A tryptophan in a loop near the end of the chain is the most distinctive residue of this site on a PaaX family transcriptional regulator from Mycobacteriaceae. The binder is a nanobody, with residues numbered sequentially along each chain rather than by an antibody scheme. The structures are predicted, and every effect on binding comes from a computational score, not from an experiment.

Target sequence: MTARARVRGIELRYLLTLYVYRFGVTTVSELVQMLDRKGFDTDGRASKAVSDALRWEVRRGRLHRVDRGRYGPGERLPRGTEHRMLRREQALLSLVAGHIDAWS

Starting nanobody: EVQLVESGGGLVQPGGSLTLSCAASGFTFSDYLMAWYRQAPGKKRELVAAIGLTGSEDYMDSVKGRFTISRDNAKNSVYLQMNSLRAEDTAVYYCARGEGTPNGVDSWGQGTLVTVSS

A model of the two together, with the target as the first chain:
Amino acid sequence: MTARARVRGIELRYLLTLYVYRFGVTTVSELVQMLDRKGFDTDGRASKAVSDALRWEVRRGRLHRVDRGRYGPGERLPRGTEHRMLRREQALLSLVAGHIDAWS
Amino acid sequence: EVQLVESGGGLVQPGGSLTLSCAASGFTFSDYLMAWYRQAPGKKRELVAAIGLTGSEDYMDSVKGRFTISRDNAKNSVYLQMNSLRAEDTAVYYCARGEGTPNGVDSWGQGTLVTVSS
């Protein structure tokens, strides 16, 4: 029950974007902690990997930068895009036993 | 400047009901998770309920079925409907703006006191 998985590229971007759309404006630090709690590792330094992925999502209009290190939802996600993100998230969570304590 | 102003607290008998309100200003309300916390004397402040951007709701176990959180983005307000109140619900209730999780609160209101007593 302690399996970990490495995430990068589109998978990392989708995890971060879904989190922001569920929980609103957040920080790079909180997102790094979320990945660790869910059992995900990044390539290289986590804060760098997360920051780079967030900048990508801002360029695509899916997120917006509210303040230094703080990111919020951008334009509403098209339903098809959201569905694809949810399917990829589900697949990733199955690799790490799918346990999340976001509310506690 | 972020402001969260709670109202609706008071004295109520066991089994009674109250509605708490929180008026928010100084930020883009619809972009934030909002939550209610409470703190009883001598206890840690604890999460009561949270509501996300998509309207998803989460509750602490002891209030499920009795409390309902809601939000009105047009009025920049979040509400807590409290039914079937018990003495254990006595606390100061705080409106909170989340930062990625309900546990990651970046702004608090002043609190409103709820007393449940016969």
């Amino acid at each position: 029950m302690t399996a970990r998985a490495r995430v990068r590229g589109i998978e990392l971007r989708y995890l971060l974007t879904l989190y922001v759309y569920r929980f609103g404006v957040t920080t790079v630090s909180e997102l790094v902690q979320m990945l660790d709690r869910k059992g995900f590792d990044t390539d290289g330094r986590a804060s760098k990997a997360v920051s780079d992925a967030l900048r990508w999502e801002v360029r695509r209009g899916r997120l917006h930068r509210v303040d230094r290190g703080r990111y919020g939802p951008g334009e509403r996600l098209p339903r098809g895009t959201e569905h694809r993100m949810l399917r990829r998230e589900q697949a990733l969570l199955s690799l790490v036993a799918g346990h999340i304590d976001a509310w506690s | 400047e972020v402001q969260l102003v709670e109202s609706g607290g008071g004295l109520v008998q066991p089994g009674g009901s109250l509605t708490l309100s929180c008026a928010a200003s100084g930020f883009t309300f619809s972009d934030y998770l909002m939550a209610w916390y409470r703190q009883a004397p001598g206890k840690k402040r604890e999460l009561v309920a949270a509501i996300g951007l998509t309207g998803s709701e989460d509750y602490m176990d002891s209030v499920k079925g009795r409390f309902t959180i809601s939000r009105d983005n047009a009025k920049n307000s979040v509400y807590l409907q409290m039914n079937s109140l018990r003495a254990e619900d006595t606390a100061v209730y705080y409106c909170a703006r989340g930062e990625g999780t309900p546990n990651g609160v970046d702004s608090w209101g002043q609190g409103t006191l709820v007393t449940v007593s016969s």

At the start, the binder's Leu33, Ala50, Asp58 and Pro102 surround that tryptophan, target Trp103. CDR1 and CDR3 make backbone hydrogen bonds to target Val25, and several binder side chains gather near target Arg70. Each variant is built on and compared with the parent sequence, meaning the best design so far.

The first variant puts tyrosine in place of Gly100, a CDR3 residue whose backbone hydrogen-bonds to the target's Tyr19 and Val25. It ranks lower. No reliable model of the complex emerges, but a plausible reason is that the loop lies too close to the target to fit a ring.

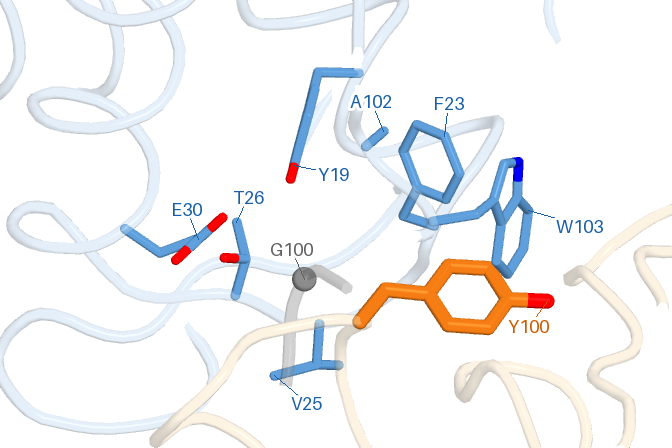
Tyrosine (orange) in place of Gly100 (gray), overlaid on the parent pose, with target residues in blue, including Tyr19 and Val25. Each close-up shows one of several predicted models, with close polar atoms joined by dashes; the text goes by what most predictions agree on, which may be fewer bonds.

Isoleucine in place of Gly100 brings a branched aliphatic side chain to the same hydrogen-bonded stretch of backbone. This swap is predicted to be damaging, and the binding mode is uncertain. Crowding may be responsible, or the loop may need backbone angles that come easily only to glycine.

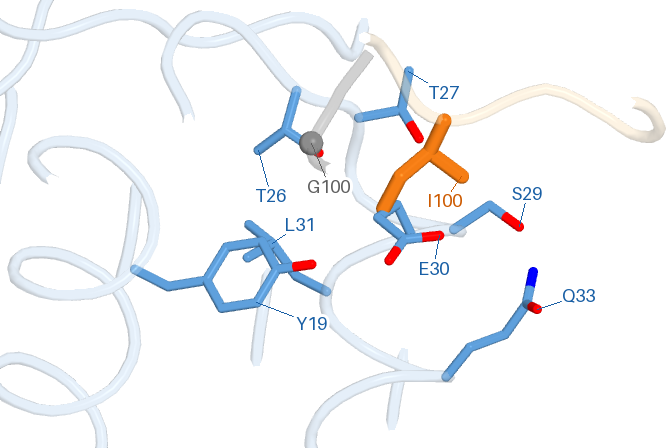
Isoleucine in place of Gly100, overlaid on the parent pose near target Tyr19, Thr26 and Glu30.

Next come three swaps together: arginine in place of Leu33 in CDR1, serine in place of Asp58 in CDR2 and threonine in place of Asn103 in CDR3. Leu33 rests against target Phe23 and Trp103, Asp58 also touches that tryptophan, and the binder's Asn103 has no steady partner. The combination is inferior by the score and cannot be placed with confidence. A charge beside two aromatic rings could be costly, though none of these swaps is tested alone.

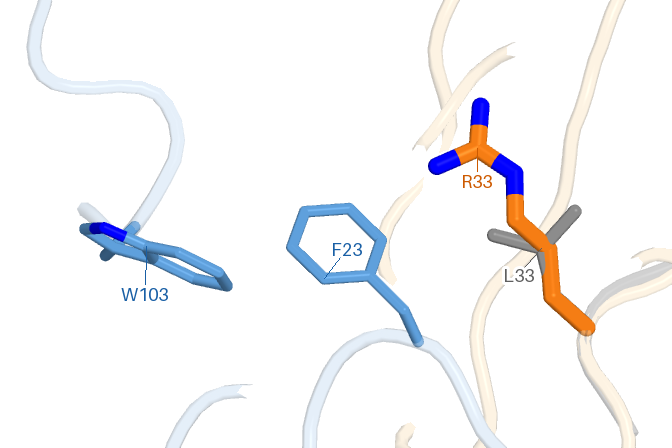
Arginine in place of Leu33, beside target Phe23 and Trp103.

In CDR1, Tyr32 lies against target Val25 and hydrogen-bonds to target Arg70. With glutamate in place of Tyr32, the nanobody is expected to be a weaker binder. Its new contacts are unresolved. A carboxylate could in principle pair with the arginine, but it probably cannot replace the ring's cover over the valine.

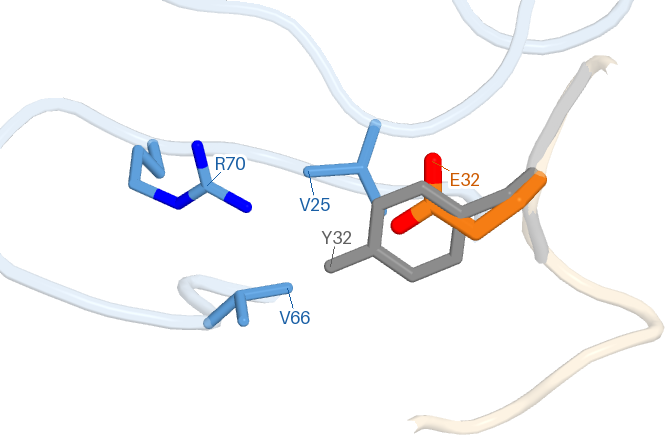
Glutamate in place of Tyr32, set on the parent pose with target Val25, Val66 and Arg70.

Another variant combines isoleucine in place of Tyr32, serine in place of Gly52 and arginine in place of Glu99. Tyr32 has the contacts just described, Gly52 in CDR2 grazes target Arg22, and Glu99 in CDR3 touches target Thr27 and forms a salt bridge with Arg70. The result ranks lower, with no dependable pose. Turning that salt bridge into a meeting of positive charges is one possible cause among the three changes.

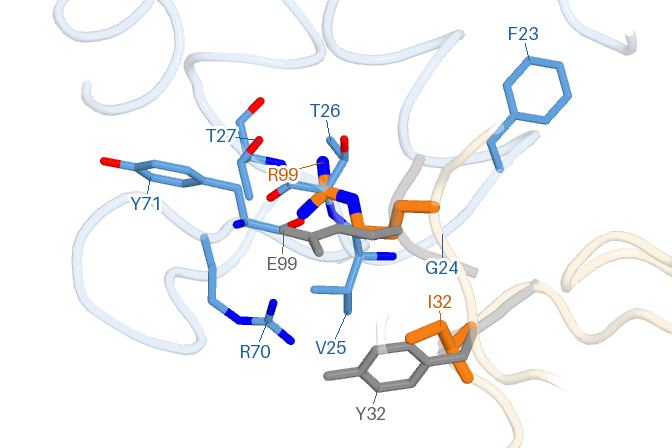
Arginine in place of Glu99 and isoleucine in place of Tyr32, overlaid on the parent pose near target Val25, Thr27 and Arg70.

Tryptophan in place of Asp58 offers a large aromatic ring where a short acid touches target Trp103. The swap is predicted to be damaging. No convincing arrangement of the two rings emerges, and there may simply be too little room.

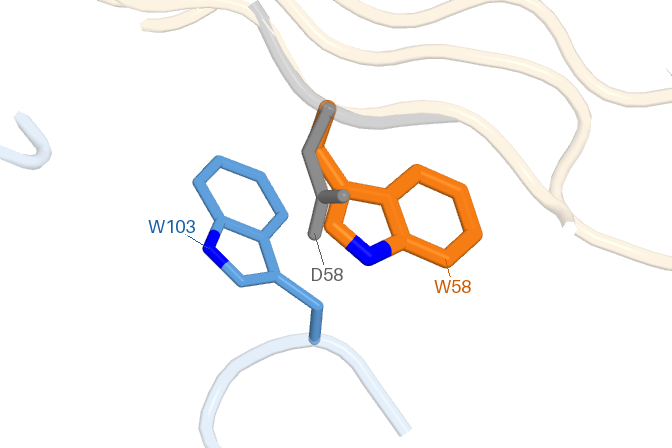
Tryptophan in place of Asp58, set on the parent pose beside target Trp103.

Glutamate in place of Asp58 keeps the charge next to target Trp103 and lengthens the side chain by one methylene. This variant ranks higher and becomes the parent sequence. Glu58 still lies against the tryptophan and now hydrogen-bonds to it, probably because the extra reach brings the carboxylate to the indole NH. Elsewhere, binder Glu99 gains contact with target Thr26.

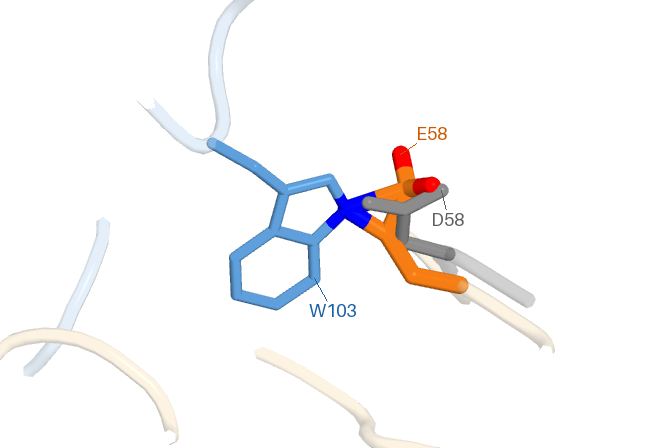
Glutamate in place of Asp58, next to target Trp103.

In this parent sequence, Gly100 makes a backbone hydrogen bond with target Val25. Tryptophan in place of Gly100 is far inferior by the score. The model cannot settle on a complex, which would fit a tight approach with no space for an indole.

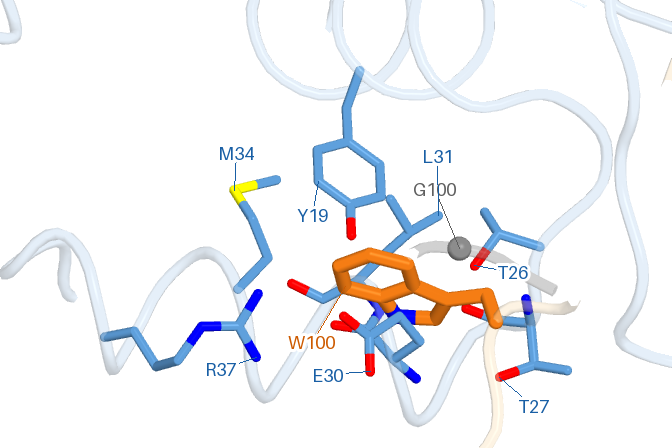
Tryptophan in place of Gly100, overlaid on the parent pose among target Tyr19, Glu30 and Met34.

Leucine in place of Glu58 puts a hydrocarbon where the acid both touches and hydrogen-bonds to target Trp103. The variant is expected to be a much weaker binder. Its geometry is uncertain, but leucine's side chain cannot accept a hydrogen bond, which suggests that a greasy surface alone is not enough here.

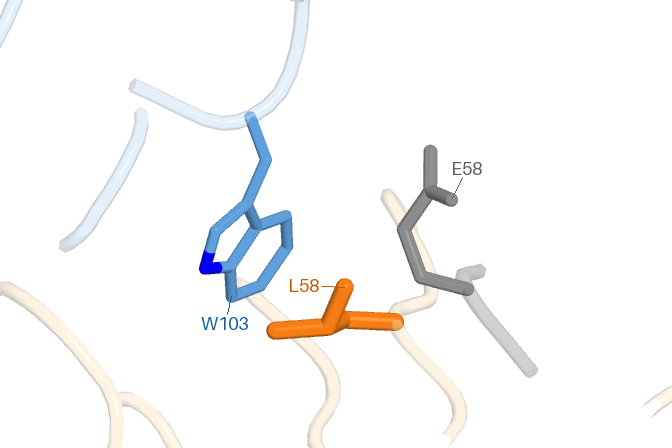
Leucine in place of Glu58, alongside target Trp103.

Alanine in place of Glu58 trims the same partner of target Trp103 to a methyl group. It ranks far lower and yields no trustworthy pose. Presumably both the reach and the polar interaction are lost.

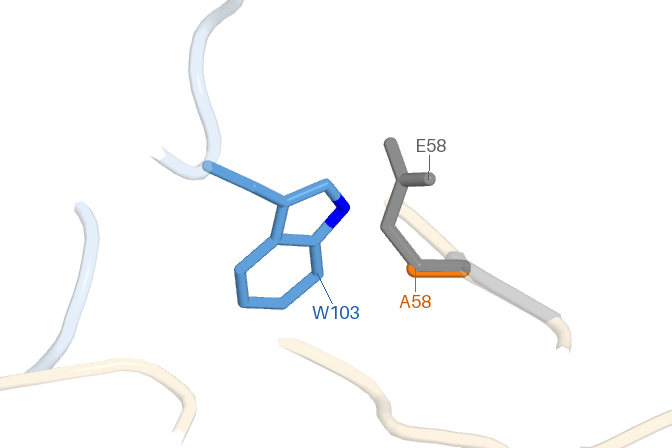
Alanine in place of Glu58, set on the parent pose by target Trp103.

Threonine in place of Gly52 adds a small branched side chain at a CDR2 position that only brushes target Arg22. The swap is predicted to be advantageous and joins Glu58 in the parent sequence. Thr52 nestles against target Phe23 and Trp103, apparently filling space that glycine leaves empty beside the rings.

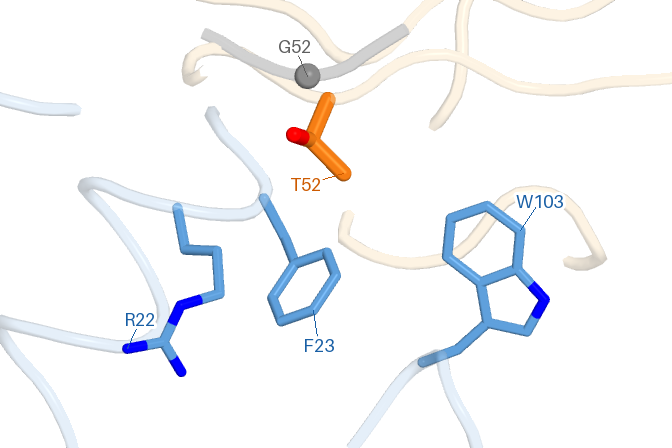
Threonine in place of Gly52, with target Arg22, Phe23 and Trp103.

Nearby in CDR2, Ala50 presents its methyl group to target Trp103. Lysine in place of Ala50 is predicted to be severely damaging. The lysine still touches the tryptophan and binder Leu53 picks up target Pro73, but Gly100 loses a backbone hydrogen bond to target Tyr19 that this parent sequence has. Those shifts hardly explain so large a drop; the cost of burying a long, charged side chain might.

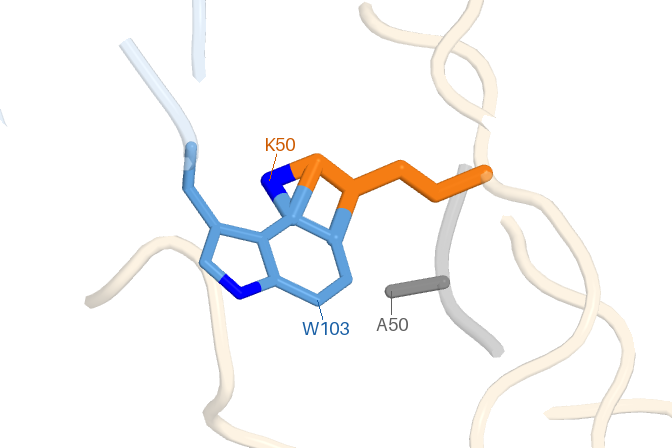
Lysine in place of Ala50, next to target Trp103.

The next variant has methionine in place of Glu58, aspartate in place of Arg97 and methionine in place of Glu99. In the current parent model, Glu58 leans on target Trp103, Arg97 in CDR3 sits near the like charge of target Arg70, and Glu99 pairs with that arginine while touching target Thr27. The set ranks far lower, without a credible pose. Losing Glu58 is a reasonable suspect given the single swaps there, but the other changes may contribute.

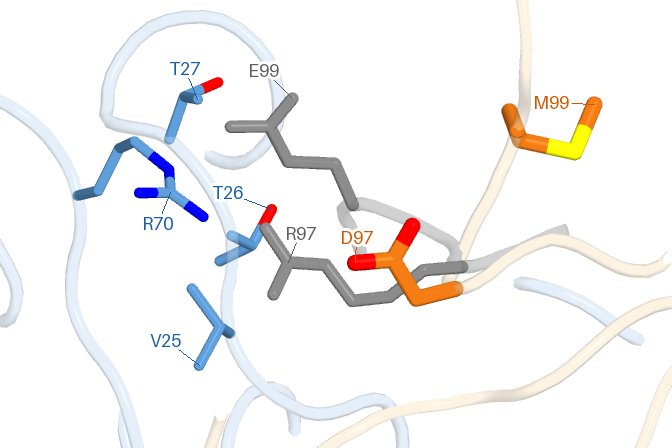
Methionine in place of Glu99 and aspartate in place of Arg97, overlaid on the parent pose near target Thr27 and Arg70.

Glutamate in place of Asp31 lengthens a CDR1 residue that touches target Pro73 and shares a backbone hydrogen bond with target Val25. It is predicted to be tolerated, ranking about level, and Asp31 stays. Glu31 keeps those interactions, adds packing against target Val25 and His64, and hydrogen-bonds to the histidine, while binder Leu53 gains contact with Pro73. The added contacts bring no clear benefit, perhaps because ordering a longer side chain offsets them.

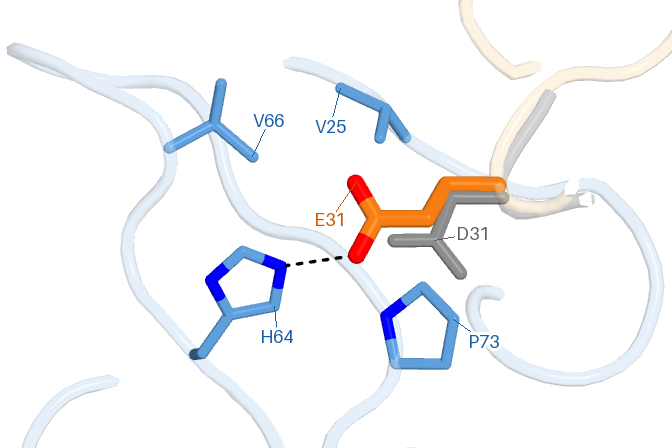
Glutamate in place of Asp31, among target Val25, His64, Val66 and Pro73.

Tryptophan in place of Arg97 removes the binder's positive charge near target Arg70 and offers a ring instead. This variant is much inferior by the score, and its contacts cannot be assigned. Arg97 may support the shape of CDR3 from the base of the loop, or tryptophan may just be too bulky there.

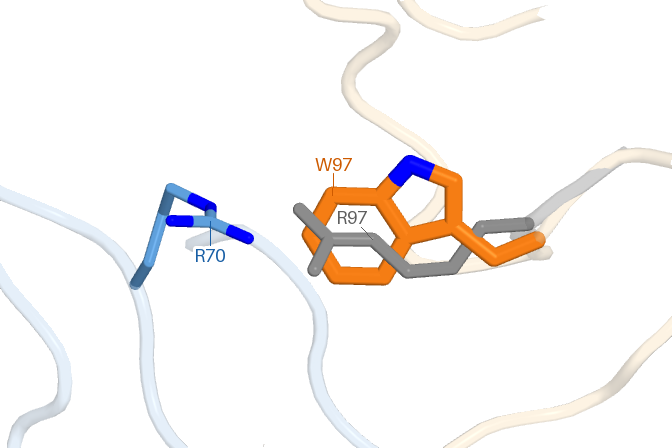
Tryptophan in place of Arg97, set on the parent pose by target Arg70.

Now take aspartate in place of Ser56, isoleucine in place of Glu99 and glycine in place of Thr101. Ser56 in CDR2 has no steady target contact; in CDR3, Glu99 touches target Thr27 and forms the salt bridge with Arg70, and Thr101 meets target Glu30. The variant is superior by the score, and all three swaps enter the parent sequence.

Asp56 forms a salt bridge with target Arg22, Ile99 lies across target Val25, Thr26, Thr27 and Arg70, and Gly101 just skims target Tyr19, Phe23 and Glu30. Binder Thr52 and Thr54 also gain contact with Arg22, and Leu53 with target Tyr21, while Tyr32 loses its hydrogen bond to Arg70. The new ion pair and broader packing plausibly outweigh the lost polar contacts, though no single swap can take the credit.

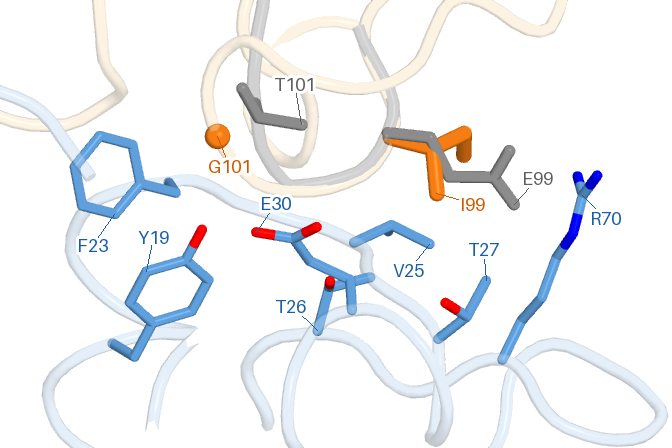
Isoleucine in place of Glu99 and glycine in place of Thr101, with target residues including Val25, Thr27, Glu30 and Arg70.

Glutamate in place of Gly101 puts a long acid where the binder makes only glancing contact with target Tyr19, Phe23 and Glu30. The ranking is essentially unchanged, so glycine is kept. Glu101 makes a backbone hydrogen bond to Tyr19, touches target Tyr19, Phe23 and Trp103, and forms a salt bridge with target Arg37. It also approaches target Asp101, and that repulsion may cancel the gains.

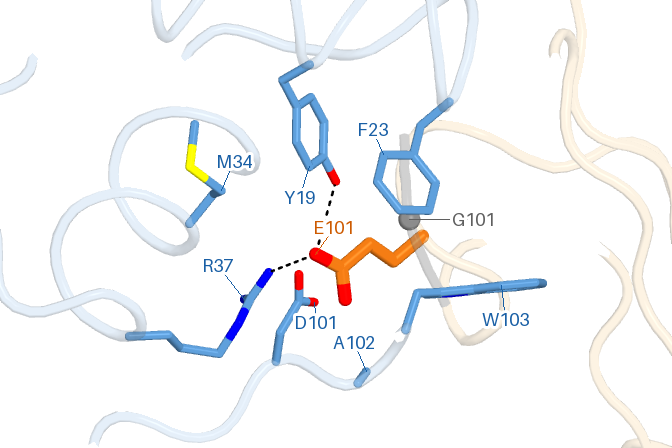
Glutamate in place of Gly101, near target Tyr19, Phe23, Arg37, Asp101 and Trp103.

Another combination puts glutamate in place of Tyr32, aspartate in place of Thr54 and tyrosine in place of Gly100. Tyr32 covers target Val25, Thr54 in CDR2 touches target Arg22, and Gly100 bonds to the Val25 backbone. A much weaker binder is expected, and no clear pose emerges. The swaps at 32 and 100 each rank lower alone in the starting design, so they could account for this without any harm from Asp54.

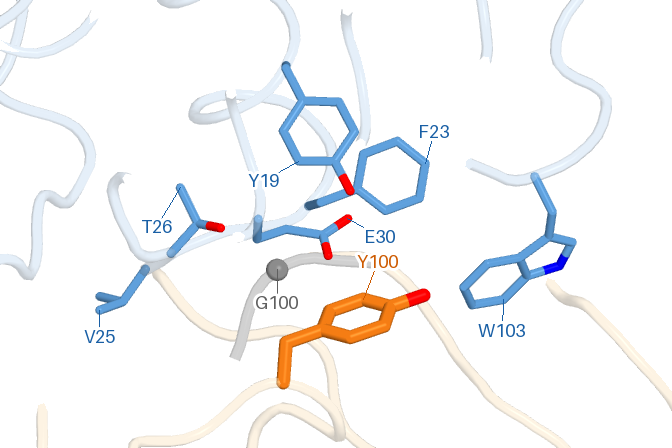
Tyrosine in place of Gly100, overlaid on the parent pose near target Tyr19, Phe23 and Val25.

Serine in place of Asp31, serine in place of Ala50 and arginine in place of Pro102 alter all three CDRs at once. Asp31 contacts target Val25 and Pro73, while Ala50 and Pro102 both touch target Trp103. Together the swaps are predicted to be tolerated, with about the same rank, and none is carried forward. Ser31 preserves the backbone bond and the proline contact, Ser50 has no steady partner, and Arg102 lies against target Phe23, close to the like charge of target Arg22. The new packing may make up for the lost tryptophan contacts, but the effects cannot be separated.

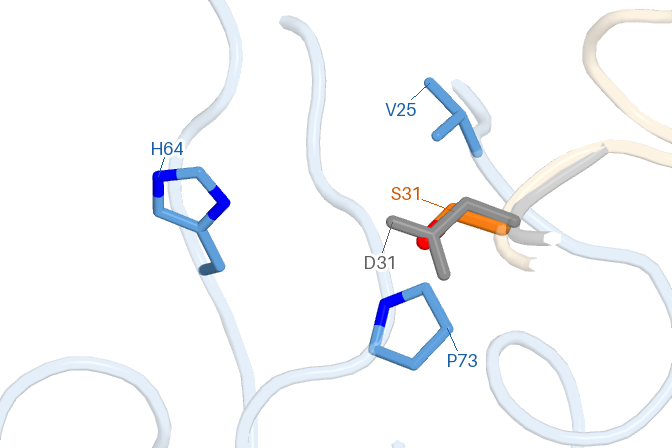
Serine in place of Asp31, with target Val25, His64 and Pro73.

The best design overall carries threonine in place of Gly52, aspartate in place of Ser56, glutamate in place of Asp58, isoleucine in place of Glu99 and glycine in place of Thr101. It ranks far higher than the start, and its interface is modelled with confidence.

Final nanobody: EVQLVESGGGLVQPGGSLTLSCAASGFTFSDYLMAWYRQAPGKKRELVAAITLTGDEEYMDSVKGRFTISRDNAKNSVYLQMNSLRAEDTAVYYCARGIGGPNGVDSWGQGTLVTVSS

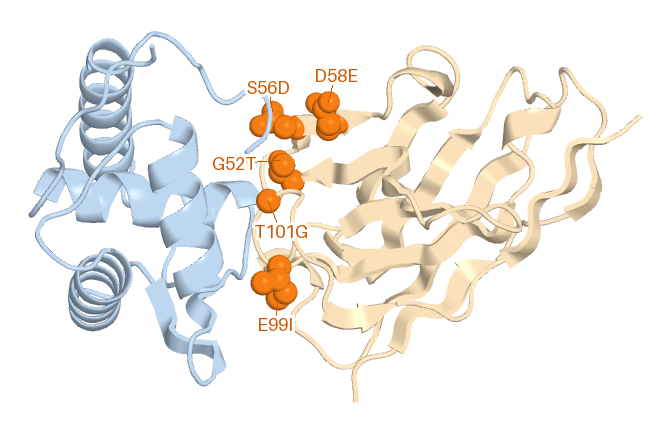
The whole final complex, with the target pale blue, the binder pale orange and the side chains that differ from the start as orange spheres.

For this target, the predictions favor a binder that encloses Phe23 and Trp103 with compact side chains: leucine at binder position 33, a small residue at 50 and threonine at 52, plus glutamate at 58 to hydrogen-bond with the indole. They also favor holding target Val25 through the backbones of binder residues 31 and 100, with glycine at 100 and Tyr32 covering the valine. Toward the edges, the preferred design pairs Asp56 with target Arg22 and Asp106 with target Arg70, sets Leu53 against target residues 21 to 24, and lays Ile99 along residues 25 to 27. The support for Asp56 and Ile99 comes only as a package with Gly101.

The swaps to avoid, by these predictions, are bulky residues at binder position 100, lysine at 50, glutamate at 32, nonpolar replacements for Glu58, and tryptophan in place of Arg97, even though that arginine sits near a like charge. Positions 31, 101 and, in combination, 102 look more forgiving, but extra contacts there do not by themselves bring stronger predicted binding.